Redesigning a minibinder against RsfS

Our target is the ribosomal silencing factor RsfS from Bacillota, a protein that keeps the two ribosomal subunits from joining. The site is a stretch of beta sheet bordered by helices and loops, with a mix of hydrophobic and charged side chains.

Here is the target sequence: MDELLSIVQKAVDEKKGERPLLYDFRELNPFIDHVVICSAPSVRQTHAIADNIKDRVRENGYEIRAMEGNSESRWVLVDLNSIVVHVFMNEERDHFQLEKLYADLPHEDFSL

And here is the starting binder, 69 residues long: MEKFLDIMEKLVEFIAEPDLSEEMRELIEEVMDAIDYLRENPDEDPEVQEEIVRGILRKNVAMEAFLNQ

All the structures and binding effects we will discuss are computed predictions, not laboratory measurements.

The binder's first helix lays Phe4, Ile7, Leu11, Phe14 and Ile15 across a patch that includes target Leu28, Phe96 and Leu101. Its third helix runs from target Phe31 and Arg65 to target Trp75. Each trial mutates the best design so far, which we call the template.

Trial 1, Leu11Ala + Glu51Lys + Leu57Ser, gives a far poorer predicted binder, with no reliable placement on the target. In the template, Leu11 rests on target Leu98 and Leu101, Glu51 pairs with target Arg65, and Leu57 skims a hydrophobic patch. Shrinking two leucines and reversing a charge could all contribute.

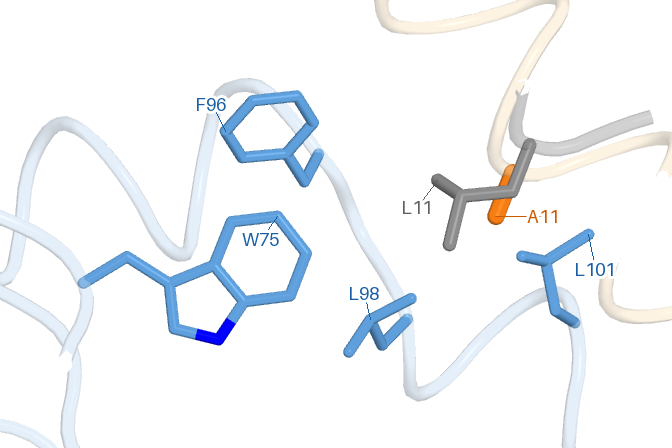
Leu11Ala, with the old side chain gray, the new one orange, and target Trp75, Phe96, Leu98 and Leu101 blue. Only one of the repeated predictions is pictured each time, with dashes for its possible hydrogen bonds; some don't hold up in repeat predictions, and the text doesn't count them.

Trial 2 is Glu51Arg + Leu57His + Arg58Asn, also a much poorer predicted binder. The complex is too uncertain to read, but the mutations replace target Arg65's acidic partner with a like charge, make position 57 more polar, and shorten the side chain that lay on target Ala66 and Glu68.

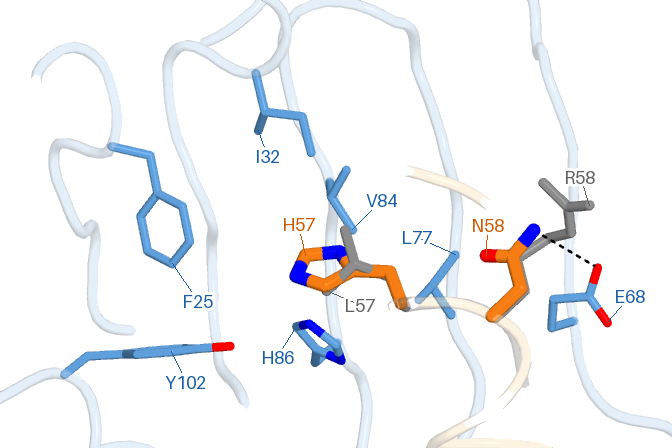
Leu57His and Arg58Asn, with target Ile32, Glu68, Leu77 and Tyr102.

With Phe14Tyr + Glu64Val, trial 3 is about as good a predicted binder as the template, which we keep. Tyr14 loses target His95 and only grazes target Phe96. Val64 still meets target Trp75, Glu92 and Phe96, without setting one acid beside another. A loss and a gain may be cancelling.

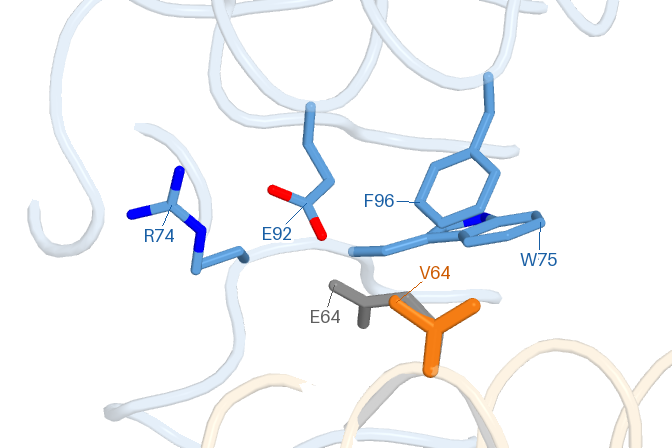
Glu64Val beside target Arg74, Trp75, Glu92 and Phe96.

Trial 4, Met8Asn + Ile15Glu + Arg58Lys, is a poorer predicted binder. Position 8 lets go of target Tyr102, position 15 of target Trp75, and position 58 of target Ala66. Placing a charged glutamate against target Phe96 may add to the cost.

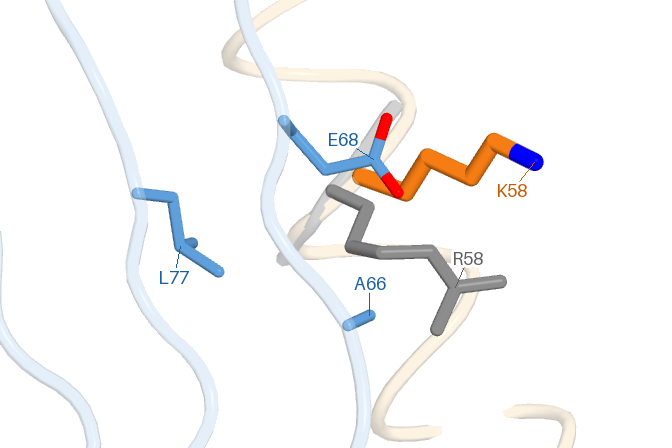
Arg58Lys near target Ala66, Glu68 and Leu77.

In trial 5, Met8Gln + Gln49Lys + Asn60Ile makes a better predicted binder and becomes the template. Ile60 sits against target Trp75, which asparagine hardly reached, and binder Leu67 picks up target Phe96. Lys49 stays on target Phe31, while Gln8 gives up target Tyr102. The added hydrophobic packing is a plausible cause, though no mutation is tested alone.

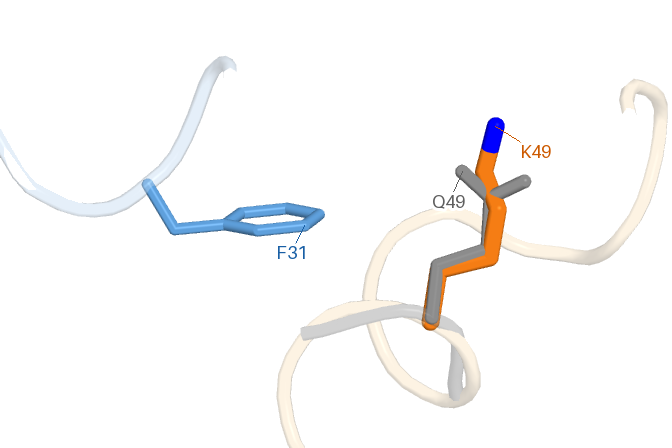
Gln49Lys next to target Phe31.

Trial 6 brings Leu11Tyr + Phe14Asn, and the result is a poorer predicted binder. The bulkier Tyr11 keeps target Leu101 but trades target Leu98 for Phe96. Asn14 no longer holds target His95 or Phe96, so the first helix seems to fit this patch less well.

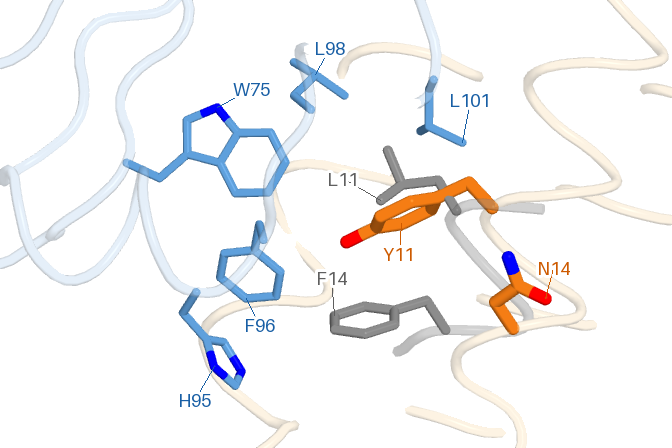
Leu11Tyr and Phe14Asn facing target His95, Phe96, Leu98 and Leu101.

Ile7Val + Glu50Thr, trial 7, is a far poorer predicted binder. Val7 still touches target Leu101 and Tyr102. Thr50 lies against target Phe31 and Ile32 but lacks glutamate's salt bridge to target Arg65. That is a likely cost, although the binder's N-terminal end also loses contacts with target Leu28.

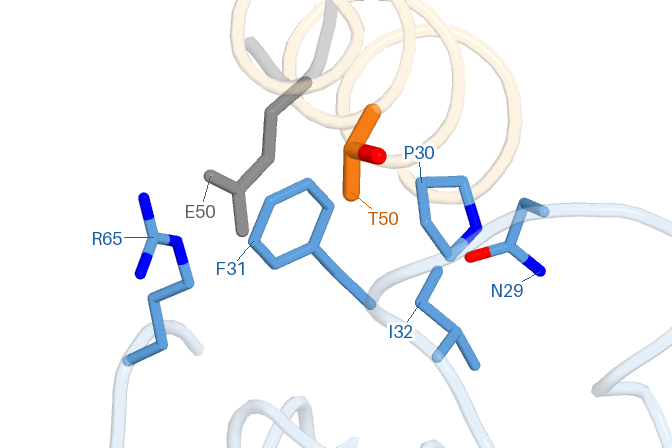
Glu50Thr with target Phe31, Ile32 and Arg65.

Trial 8 combines Ile15Ser + Glu51Thr + Val61Asp into a much poorer predicted binder. Ser15 leaves target Phe96, Thr51 leaves target Arg65, and the binder shifts. Asp61 hydrogen-bonds to target His86 but loses valine's packing with target Glu68 and Leu77. One hydrogen bond may not repay the cost of drawing a charge out of water.

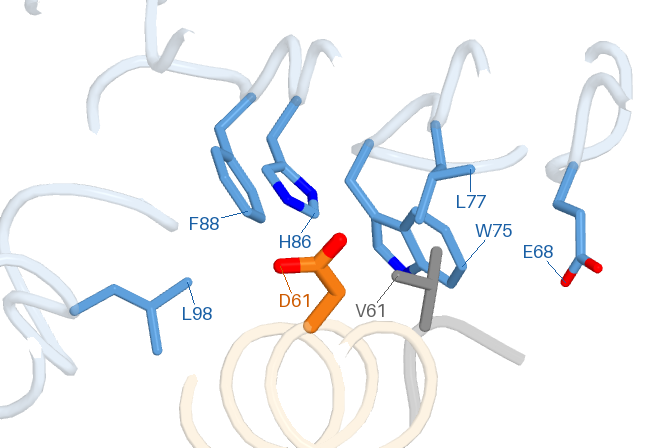
Val61Asp among target Glu68, Trp75, Leu77 and His86.

For trial 9, Lys49His + Glu50Gly + Arg58Leu, we get a far poorer predicted binder that cannot be placed with confidence. Glycine removes the side chain that engaged target Phe31 and Arg65, and it tends to destabilize helices. The other two mutations also alter interface residues and may share the blame.

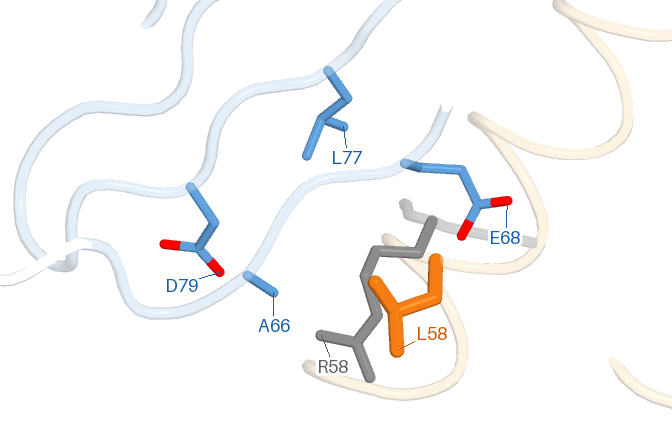
Arg58Leu laid onto the template's pose, with target Ala66, Glu68, Leu77 and Asp79.

Trial 10, Lys3Ile + Leu67Ala, yields a much poorer predicted binder, and its position on the target is unresolved. In the template, Lys3 leans on target Leu28 and Leu67 on target Phe96, so the pair may loosen both ends of the chain.

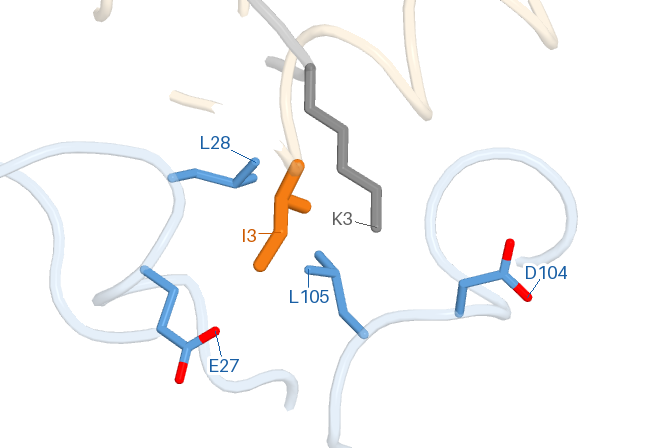
Lys3Ile near target Glu27, Leu28, Asp104 and Leu105.

In trial 11, Phe14Tyr + Glu50Asp + Glu51Leu is a comparable predicted binder, and the template stays. Asp50 preserves both the contact with target Phe31 and the salt bridge to target Arg65. Leu51 only brushes that arginine, and Tyr14 only brushes target Phe96. This suggests that the salt bridge from position 51 is dispensable while position 50 remains acidic.

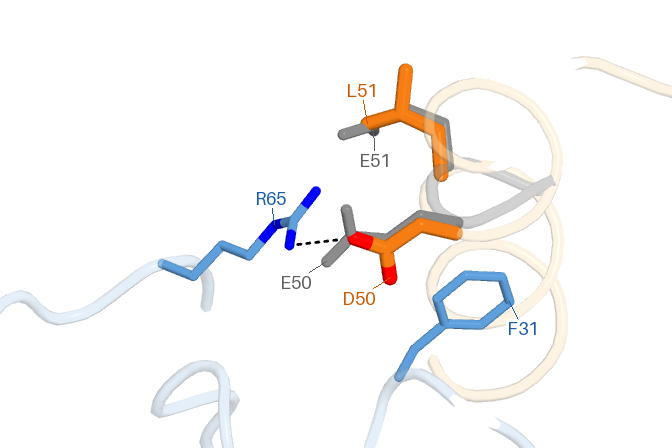
Glu50Asp and Glu51Leu beside target Phe31 and Arg65.

Trial 12 is Glu50Met + Glu64Tyr, a far poorer predicted binder. Met50 touches target Phe31 and Arg65 but has no charge to offer. Tyr64 gains a hydrogen bond to target Glu92 while losing the salt bridge that Glu64 makes with target Arg74 in this template. The new contacts apparently cannot replace the charge pairs.

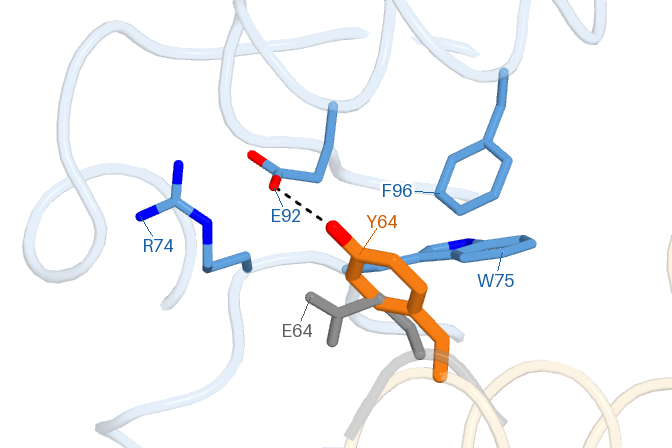
Glu64Tyr with target Arg74, Trp75, Glu92 and Phe96.

Arg54Lys + Glu64Ala makes trial 13 a much poorer predicted binder, with no dependable complex. Binder Arg54 pairs with target Asp79 and hydrogen-bonds to the backbone of target Phe31 and Asn81. Lysine keeps the charge but probably cannot reproduce that network without arginine's broad, flat tip. Alanine also removes most of the side chain that met target Arg74, Trp75 and Phe96, so either mutation could matter.

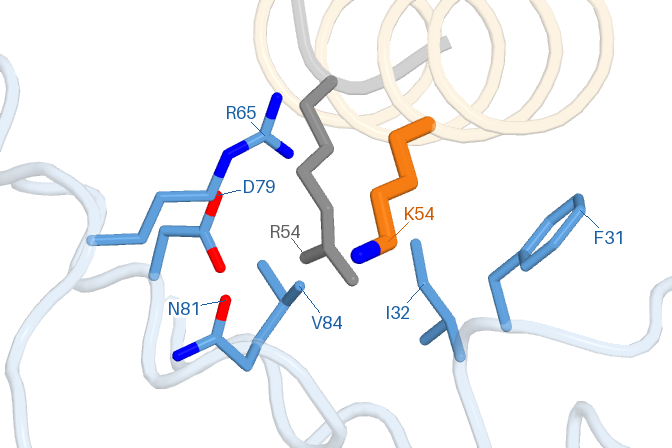
Arg54Lys among target Phe31, Arg65, Asp79 and Asn81.

From Lys3Asn + Ile15Lys, in trial 14, comes a far poorer predicted binder. Asn3 makes a backbone hydrogen bond with target Leu28, but Lys15 comes away from target Phe96. The binder shifts, with Phe4 losing target Phe25 and Leu11 losing target Leu98. As with glutamate and serine, a polar residue at 15 seems ill suited to this aromatic surface.

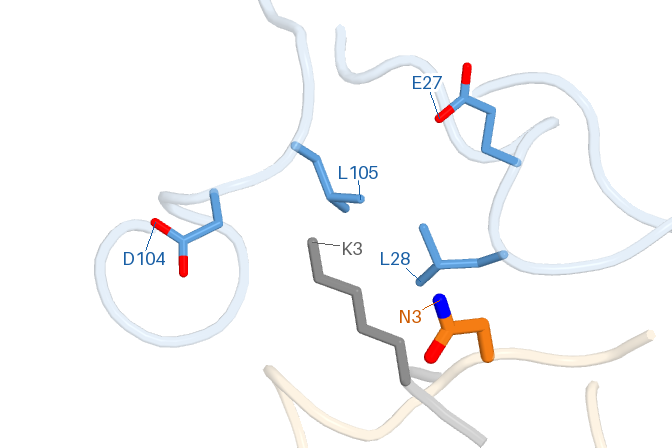
Lys3Asn near target Glu27, Leu28, Asp104 and Leu105.

Trial 15, Phe4Lys + Glu50Asn + Leu57Trp, is a much poorer predicted binder whose contacts cannot be trusted. It swaps the ring on target Phe25 and Leu28 for a charge, neutralizes position 50, and may crowd target Ile32, Leu77 and Val84 with a tryptophan.

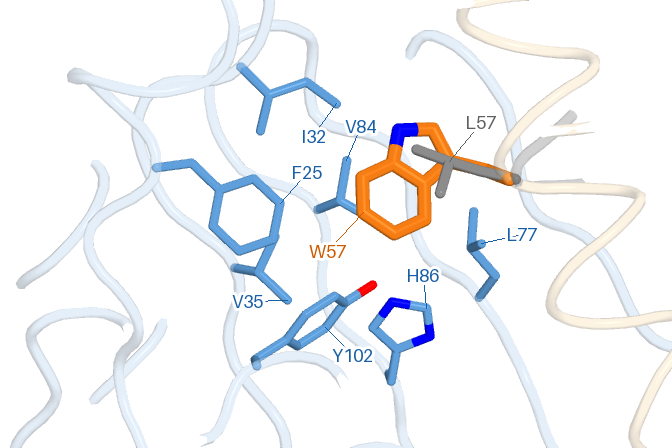
Leu57Trp facing target Phe25, Ile32, Leu77 and Val84.

With Leu20Asp + Ile28Ala, trial 16 is a better predicted binder and takes over as the template. Position 20 is in a binder loop and position 28 in its second helix. Neither makes steady contact with the target before or after, so the contacts do not explain the gain.

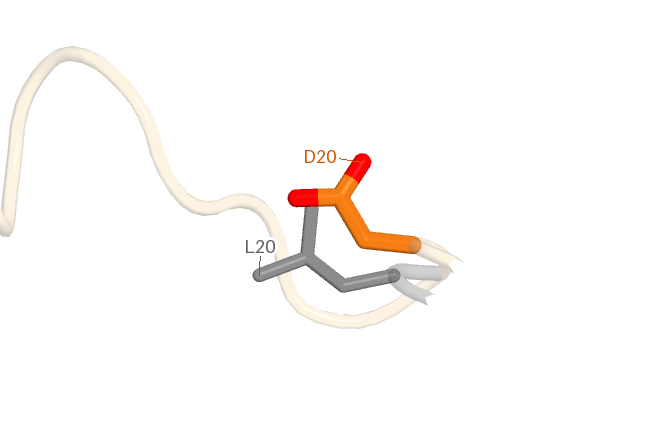
Leu20Asp, with no target residue close enough to be drawn.

Trial 17, Ile7Leu + Val53Ala + Glu64Arg, gives a poorer predicted binder. Leu7 and Ala53 keep the partners of the residues they replace, while Arg64 forms a salt bridge with target Glu92 in place of the one with target Arg74. Meanwhile binder Lys49 loses target Phe31 and binder Ile60 loses target Trp75, which may outweigh the new pairing.

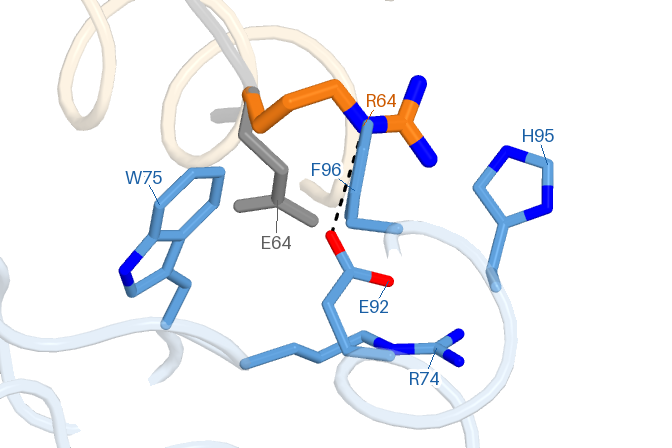
Glu64Arg beside target Arg74, Trp75, Glu92 and Phe96.

The best design is therefore that of trial 16, carrying Met8Gln + Leu20Asp + Ile28Ala + Gln49Lys + Asn60Ile. It is a far better predicted binder than the start, with a confidently modelled interface.

Here is its sequence: MEKFLDIQEKLVEFIAEPDDSEEMRELAEEVMDAIDYLRENPDEDPEVKEEIVRGILRKIVAMEAFLNQ

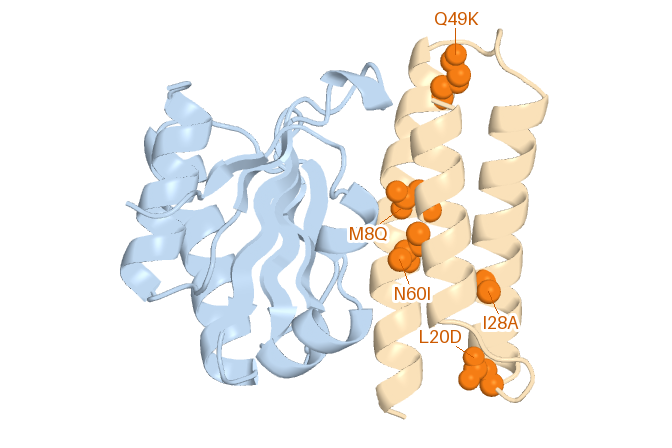
The final complex, with the target pale blue, the binder pale orange, and side chains that differ from the start as orange spheres.

So what does RsfS want from a binder? Every trial changes several residues, so our answer is an inference. On the binder's first helix, the predictions favor hydrophobic side chains at 4, 7, 11 and 15, with an aromatic ring at 14. On the third, they favor an acid at 50 for target Arg65, arginine at 54 for target Asp79 and the nearby backbone, and hydrophobic residues at 60 and 61 against target Trp75. Binder positions 51 and 64 look more tolerant, accepting leucine and valine respectively. The predictions argue against polar residues at 15, a charge at 4 or 61, and a neutral residue at 50, and they suggest caution in replacing the binder's Lys3, Leu11, Leu57 or Arg58.